# Shaping a minibinder against a Rieske domain

A histidine in a loop, between a methionine and a glycine, is the landmark of this site on a Rieske 2Fe-2S domain-containing protein from the Bacteroidota/Chlorobiota group. The binder is a 65-residue helical miniprotein. Its structures and every shift in binding are computed, and none is confirmed by measurement.

Target: MSSIPVCSEQDVRSGRGTRVRVNGEDLVLFRVDEHICAVANNCPHQHFAKLHDGLYENGIVTCPMHGWSFDVRTGAPVNAGGRLRTFPAEVRNGTVYVDPGTASSDDGR

Starting binder: QPLWEREFYELLRTSKTKEEFFERDSEYFKRLMKAKKGNPEIRKRILEFFNKNFDEEVEKKFPNQ

Modelled complex:
């Protein structure tokens, strides 16, 4: 397993994204019910690093620039032309672990 | 002209840099969308405006940023 510790679970606030840096990757953590999801901070089309400032409701993050929306659990677009990159994440003993070498999205080449 | 369009242009007009505009607009966008929670048609119109106009208007104001 290549997951690495990134922060305390307590650092991940409800109702908003928590920006973290993981092996040079700029990521955002979201709390979804009992789980924590990790996604890329860059919106896939324009590469703006702003999803940590996005509107977050019910597992959906909306970028404040173009209004593109994504499901943070899967990276699936809700109102967008591409997929958001996701990363395996888990909580162990109060610490958030993320696997930065495994992304679940294809950037559509 | 809807209020959210006027506010977008006012924020753009009064911001000195692209970065300042992005910070101010992000906070306004979140407040606006939250205020329109429960009205999906209005939220859709707001999103369409931003999707269509954001890049063009920012480039007009800050062409080298």
């Amino acid at each position: 397993m290549s997951s690495i510790p990134v922060c305390s679970e307590q650092d991940v606030r409800s109702g908003r994204g928590t920006r973290v840096r993981v092996n040079g990757e700029d990521l955002v953590l979201f709390r979804v019910d009992e789980h924590i999801c990790a996604v890329a901070n860059n919106c896939p089309h324009q590469h703006f690093a702003k999803l940590h400032d996005g509107l977050y409701e019910n597992g959906i993050v909306t970028c404040p620039m173009h209004g593109w929306s994504f499901d943070v659990r899967t990276g699936a677009p809700v109102n967008a032309g591409g997929r958001l990159r996701t990363f395996p994440a888990e909580v162990r003993n109060g610490t958030v672990y993320v696997d930065p070498g495994t992304a679940s999205s294809d950037d559509g080449r | 002209q809807p209020l959210w369009e006027r506010e977008f242009y006012e924020l753009l007009r009064t911001s000195k840099t692209k970065e300042e505009f992005f910070e101010r607009d992000s906070e306004y966008f979140k407040r606006l969308m939250k205020a329109k929670k429960g009205n999906p048609e209005i939220r859709k119109r707001i999103l369409e405006f931003f999707n269509k106009n954001f890049d063009e208007e920012v480039e007009k104001k800050f062409p080298n940023q």

The binder's second helix runs past target Phe48, Leu55 and Pro64, while its third meets target Glu57, Gly67 and that histidine, His66. The starting design is the current lead until a variant outdoes it.

## Trial 1: p.Phe29Leu + p.Asn39Asp + p.Leu47Lys + p.Phe54Ile

The binder is altered by p.Phe29Leu + p.Asn39Asp + p.Leu47Lys + p.Phe54Ile. Its predicted grip loosens greatly, and no reliable pose emerges. Binder Phe29, Leu47 and Phe54 normally cover target Pro64, Gly67 and Met65, so smaller or charged replacements may spoil that nonpolar packing.

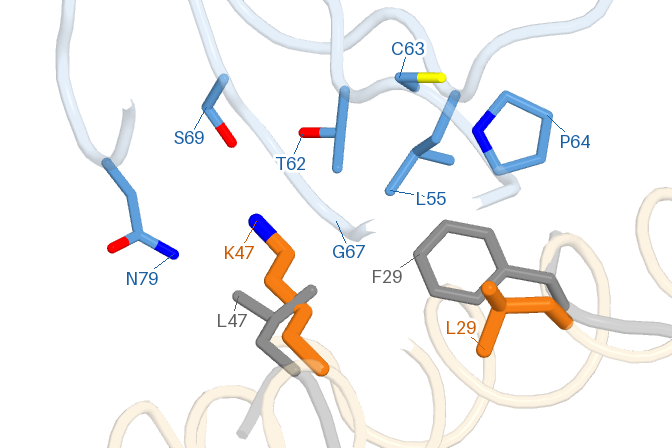
Changes p.Phe29Leu + p.Leu47Lys overlaid on the earlier pose near target Pro64 and Gly67, with old side chains gray, new ones orange and target residues blue. Each close-up shows one of several predicted models, with close polar atoms joined by dashes; a bond that most other predictions lack is treated as absent in the text.

## Trial 2: p.Leu47Tyr + p.Asn51Asp

For the p.Leu47Tyr + p.Asn51Asp variant, predicted binding deteriorates sharply, leaving the pose uncertain. On the third helix, tyrosine may crowd target Gly67, or aspartate may bring an unpaired charge where Asn51 grazed target His66 and Trp68.

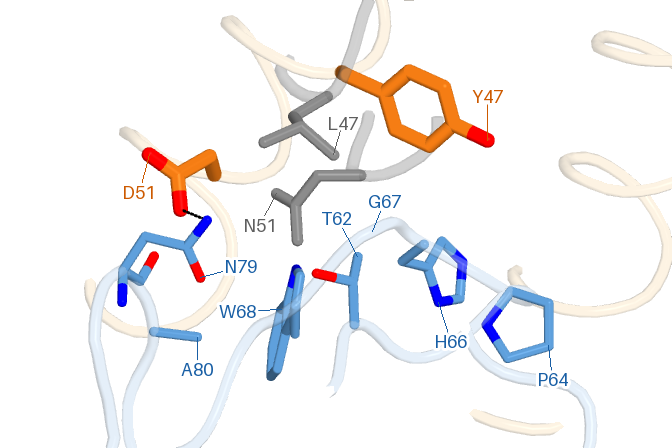
Changes p.Leu47Tyr + p.Asn51Asp near target His66, Gly67 and Trp68.

## Trial 3: p.Asn51Gln + p.Phe54Leu

With p.Asn51Gln + p.Phe54Leu, the binder is predicted to bind far more tightly and becomes the current lead. Gln51, a methylene longer than asparagine, hydrogen-bonds to the target's His66 backbone and packs against His66 and Trp68. Leu54 keeps target Met65 and adds His66. Either could contribute.

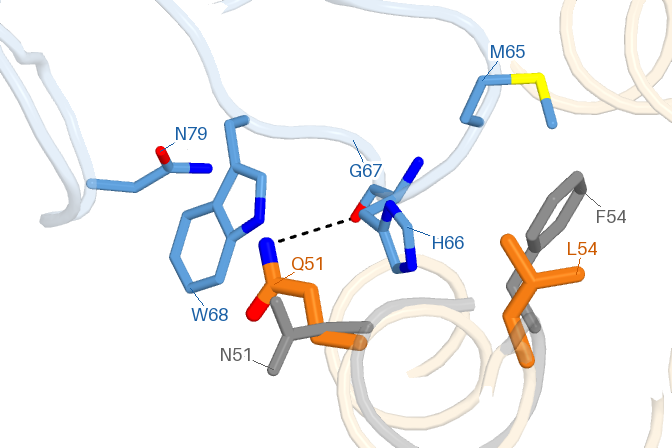
Changes p.Asn51Gln + p.Phe54Leu beside target Met65, His66 and Trp68.

## Trial 4: p.Lys37Asn + p.Asp55Tyr

The binder receives p.Lys37Asn + p.Asp55Tyr. Its modelled grip weakens greatly, with no dependable pose. Loop residue Lys37 only brushed target Glu57, whereas Asp55 hydrogen-bonded to target Gln46 and His66, making the bulky tyrosine the likelier cause.

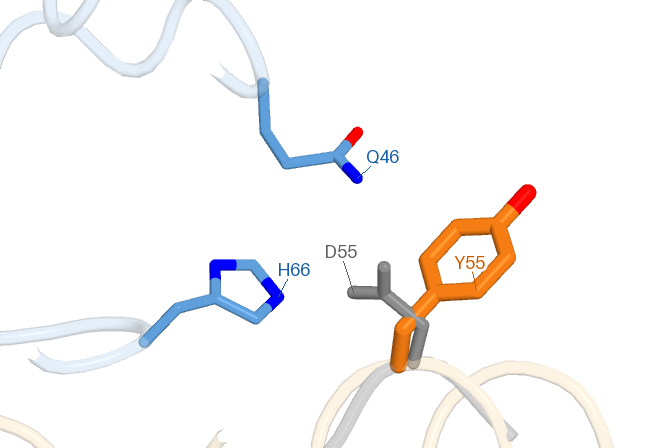
Change p.Asp55Tyr overlaid on the earlier pose near target Gln46 and His66.

## Trial 5: p.Lys34Gly + p.Leu54Val

For p.Lys34Gly + p.Leu54Val, computed binding falls steeply. Gly34 gives up lysine's packing on target Leu55, and the shorter Val54 keeps target His66 but loses Met65. Both residues also suit helices poorly.

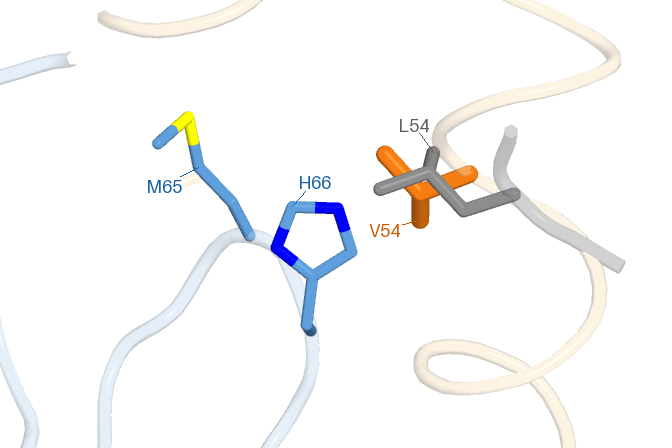
Change p.Leu54Val beside target Met65 and His66.

## Trial 6: p.Leu54Ile + p.Asp55Glu

With p.Leu54Ile + p.Asp55Glu, the model binds much less tightly. Ile54 retains leucine's partners, but Glu55 hydrogen-bonds to target Gln46 and no longer to His66, perhaps because it is too long. Binder Glu23 also loses its salt bridge to target Lys50.

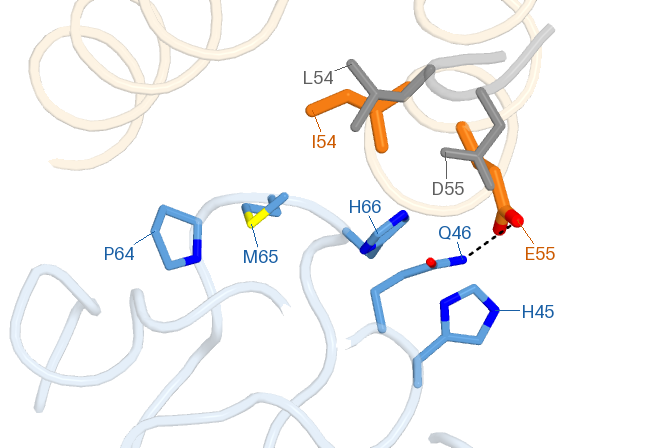
Changes p.Leu54Ile + p.Asp55Glu near target Gln46, Met65 and His66.

## Trial 7: p.Glu27Asn + p.Gln51Glu

The binder takes p.Glu27Asn + p.Gln51Glu. Its expected grip slackens considerably. Asn27 removes a like charge near target Asp53, but Glu51, lacking glutamine's amide donor, loses the target His66 backbone bond and scarcely reaches His66 or Trp68. Binder Asp55 also releases target Gln46.

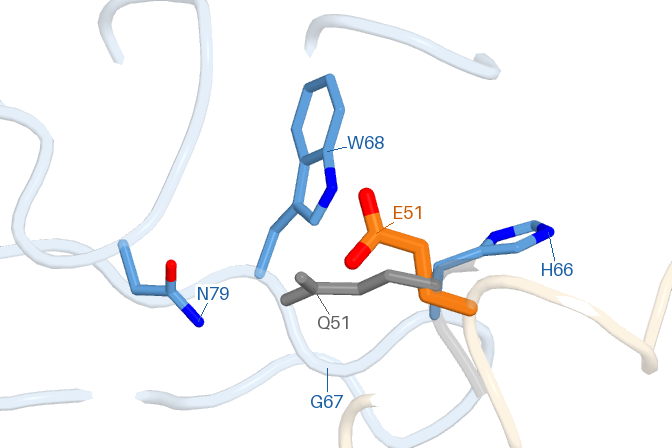
Change p.Gln51Glu near target His66 and Trp68.

## Trial 8: p.Phe22Tyr + p.Leu47Met

For p.Phe22Tyr + p.Leu47Met, predicted binding improves, and both changes join the current lead. Tyr22 still rests on target Phe48 and Met65, and Met47 on target Gly67. Binder Phe50 newly packs against target His66, suggesting a subtle resettling that cannot be assigned to either change.

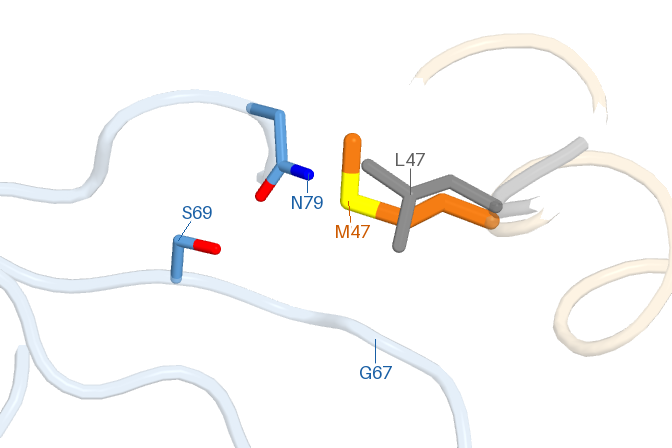
Change p.Leu47Met near target Gly67, Ser69 and Asn79.

## Trial 9: p.Tyr22Phe + p.Lys34Tyr + p.Lys37Ala + p.Arg43Ala

With p.Tyr22Phe + p.Lys34Tyr + p.Lys37Ala + p.Arg43Ala, the binder is predicted to hold far less tightly and finds no convincing pose. Phe22 served in earlier designs, so suspicion falls more on removing Arg43's salt bridge to target Glu57 or placing a ring beside target Leu55.

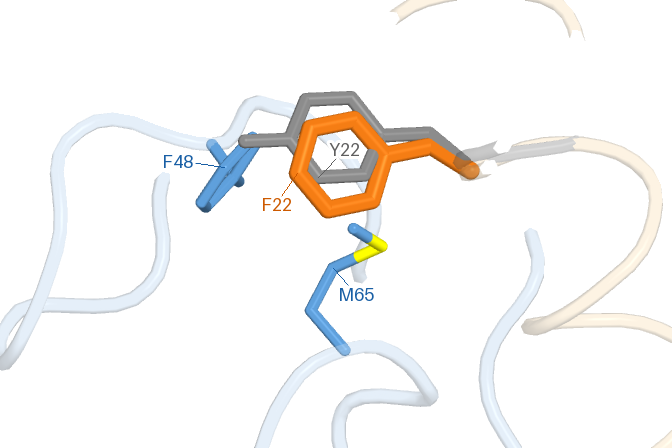
Change p.Tyr22Phe overlaid on the earlier pose near target Phe48 and Met65.

## Trial 10: p.Ser26Asp + p.Glu27Lys + p.Lys34Gln + p.Arg43Tyr

The binder is altered by p.Ser26Asp + p.Glu27Lys + p.Lys34Gln + p.Arg43Tyr. Its computed grip loosens drastically, and its placement is unresolved. Lys27 might complement target Asp53, but Asp26 puts charge where serine touched target Pro64, and Tyr43 cannot salt-bridge to target Glu57.

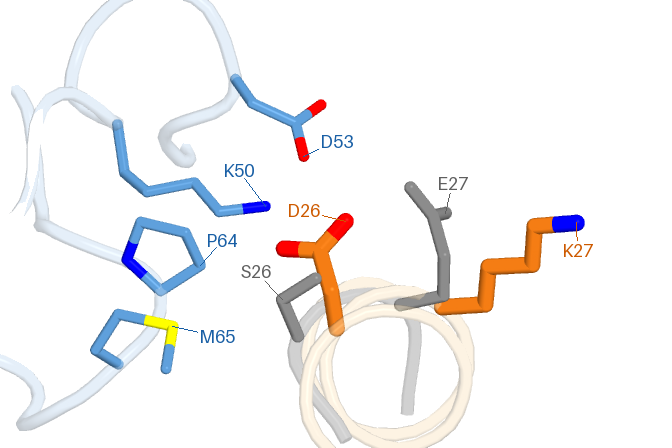
Changes p.Ser26Asp + p.Glu27Lys overlaid on the earlier pose near target Asp53 and Pro64.

## Trial 11: p.Lys30Leu + p.Ala35Lys

For p.Lys30Leu + p.Ala35Lys, modelled binding deteriorates. On the second helix, Lys30 made a salt bridge and backbone hydrogen bond to target Asp53 and touched Pro64; leucine trades these for packing on target Leu55. Position 35 has no lasting target contact either way.

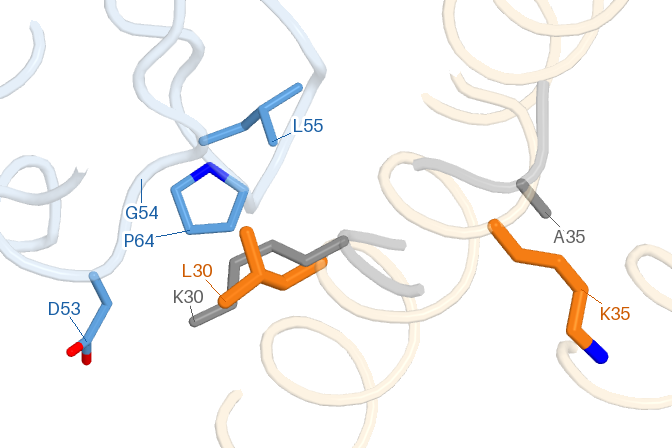
Changes p.Lys30Leu + p.Ala35Lys with target Asp53, Leu55 and Pro64.

## Trial 12: p.Phe29Ala + p.Lys37Arg + p.Phe50Lys + p.Leu54Met

With p.Phe29Ala + p.Lys37Arg + p.Phe50Lys + p.Leu54Met, predicted binding is much weaker, without a trustworthy pose. Two binder rings disappear, plausibly uncovering target Thr62, Pro64 and Gly67 beneath Phe29, and target His66 beside Phe50.

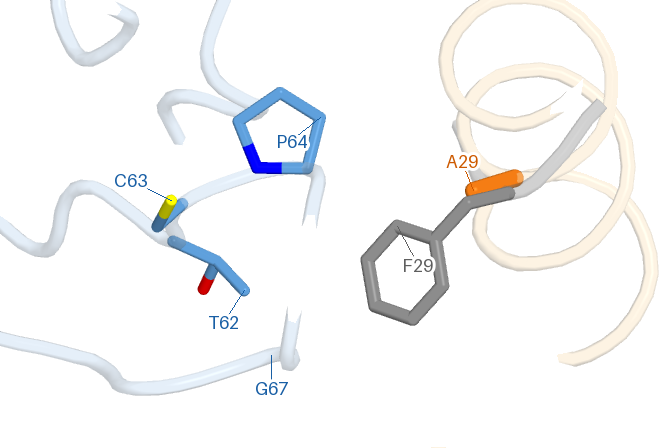
Change p.Phe29Ala overlaid on the earlier pose near target Thr62, Pro64 and Gly67.

## Trial 13: p.Phe50Tyr + p.Glu59Arg

The binder receives p.Phe50Tyr + p.Glu59Arg. Its predicted grip stays about the same, and the current lead stands. Tyr50 meets target His66 as phenylalanine did, while position 59 remains outside the interface.

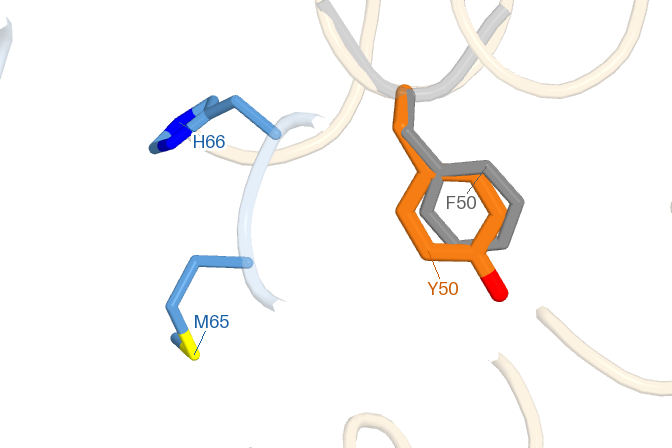
Change p.Phe50Tyr beside target Met65 and His66.

## Trial 14: p.Lys30Leu + p.Leu54Ile

For p.Lys30Leu + p.Leu54Ile, expected binding drops sharply. Leu30 again exchanges target Asp53 for Leu55. Ile54 loses target Met65, and binder Phe50 leaves target His66. The drop exceeds that of trial 11, hinting that β-branching at position 54 is costly.

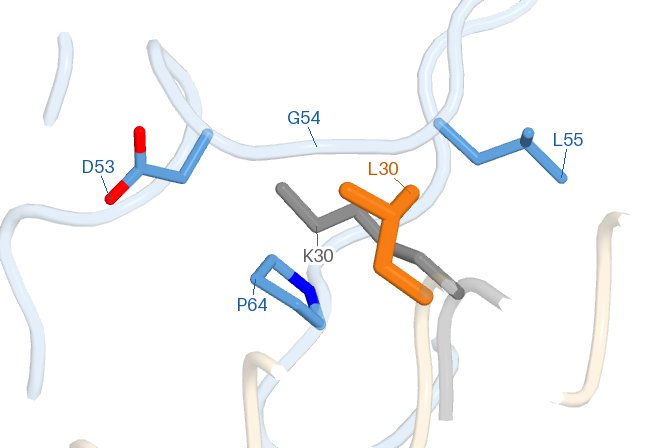
Change p.Lys30Leu near target Asp53, Leu55 and Pro64.

## Trial 15: p.Lys37Gly + p.Arg43Lys

With p.Lys37Gly + p.Arg43Lys, the binder is predicted to bind far more weakly, with no settled pose. Lysine keeps the charge at 43 but may lack arginine's reach toward target Glu57; alternatively, glycine may loosen the neighbouring binder loop.

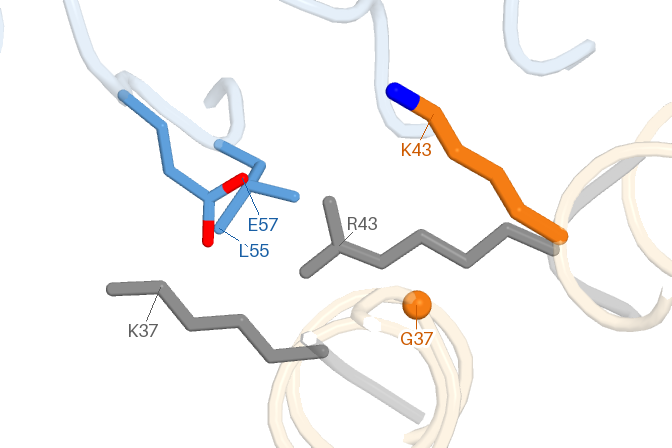
Changes p.Lys37Gly + p.Arg43Lys overlaid on the earlier pose near target Leu55 and Glu57.

## Trial 16: p.Glu27Lys + p.Gln51Lys

The binder takes p.Glu27Lys + p.Gln51Lys. Its modelled grip weakens severely, and the pose is indeterminate. Reversing the charge near target Asp53 looks reasonable, so lysine may be a poor substitute for glutamine's neutral amide against target His66 and Trp68.

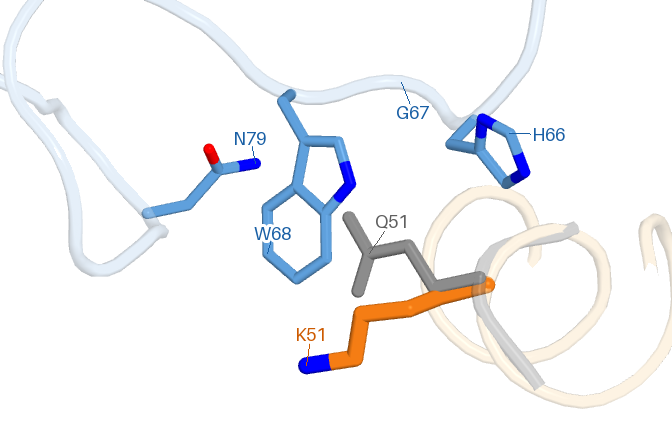
Change p.Gln51Lys overlaid on the earlier pose near target His66 and Trp68.

## Trial 17: p.Pro2Glu + p.Asp25Ser + p.Lys30Leu + p.Phe50Tyr

For p.Pro2Glu + p.Asp25Ser + p.Lys30Leu + p.Phe50Tyr, computed binding improves, and all four enter the current lead. Positions 2 and 25 make no stable target contact. Leu30 packs on target Leu55, Tyr50 on target His66, and binder Glu27 no longer lies near target Asp53. Gln51 now bonds backbone to backbone with target His66 and also to the Gly67 backbone.

Leu30 and similar Gln51 shifts occurred in losing variants too, and Tyr50 in a neutral one, so the contacts do not explain this gain.

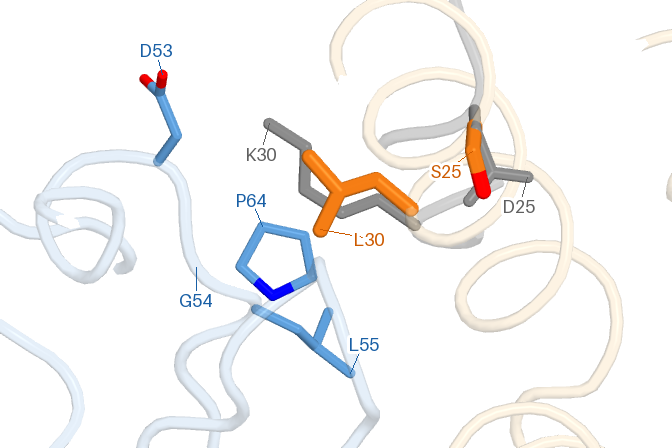
Changes p.Asp25Ser + p.Lys30Leu with target Asp53, Leu55 and Pro64.

## Trial 18: p.Arg43Leu + p.Gln51Met + p.Leu54Ile + p.Asp55Met

With p.Arg43Leu + p.Gln51Met + p.Leu54Ile + p.Asp55Met, predicted binding is far weaker, and no credible pose remains. Nonpolar side chains replace the third helix's polar partners for target Glu57, Gly67 and His66, probably sacrificing bonds that position it.

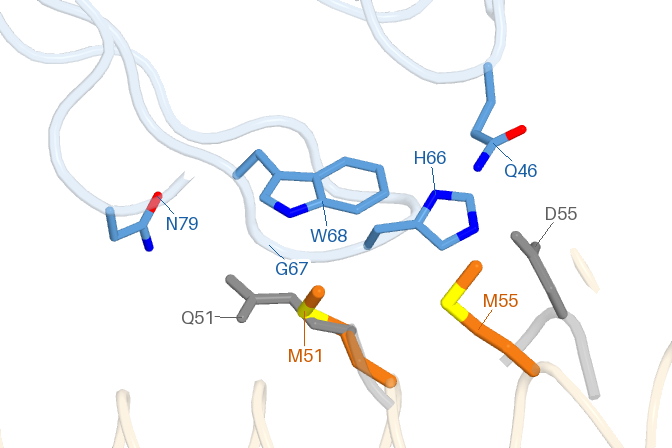
Changes p.Gln51Met + p.Asp55Met overlaid on the earlier pose near target Gln46, His66 and Trp68.

## What this target wants from a binder

The best design comes from trial 17 and also carries the changes of trials 3 and 8. It is predicted to bind far better than the start, with a confidently modelled interface.

Final binder: QELWEREFYELLRTSKTKEEFYERSSEYFLRLMKAKKGNPEIRKRIMEFYQKNLDEEVEKKFPNQ

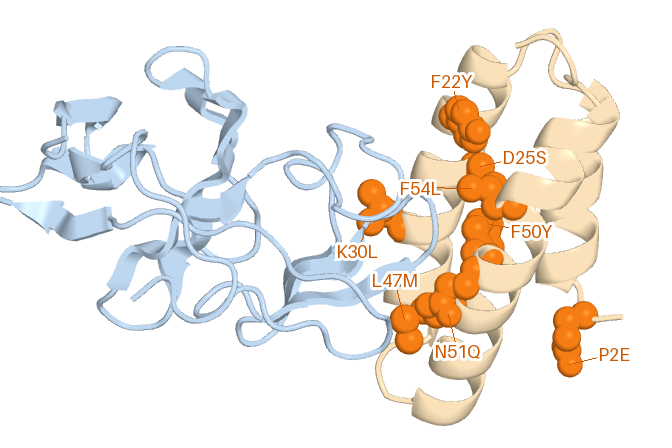
The final complex, with the target pale blue, the binder pale orange and side chains differing from the start as orange spheres.

The predictions favor surrounding target His66 with an aromatic ring at binder position 50, leucine at 54 and a short hydrogen-bonding aspartate at 55, while glutamine at 51 engages the adjoining target backbone and Trp68. Along the second helix they favor a ring at 22 over target Phe48 and Met65, small Ser26 and aromatic Phe29 over target Pro64, and Met33 and Lys34 against target Leu55, joined by Leu30 in some contexts only. Salt bridges from binder Glu23 to target Lys50 and binder Arg43 to target Glu57 complete the interface.

They disfavor charge at binder position 51, β-branching at 54, longer side chains at 55, shrinking Phe29 and replacing Arg43. Since every trial combines changes, these single-position preferences remain inferences.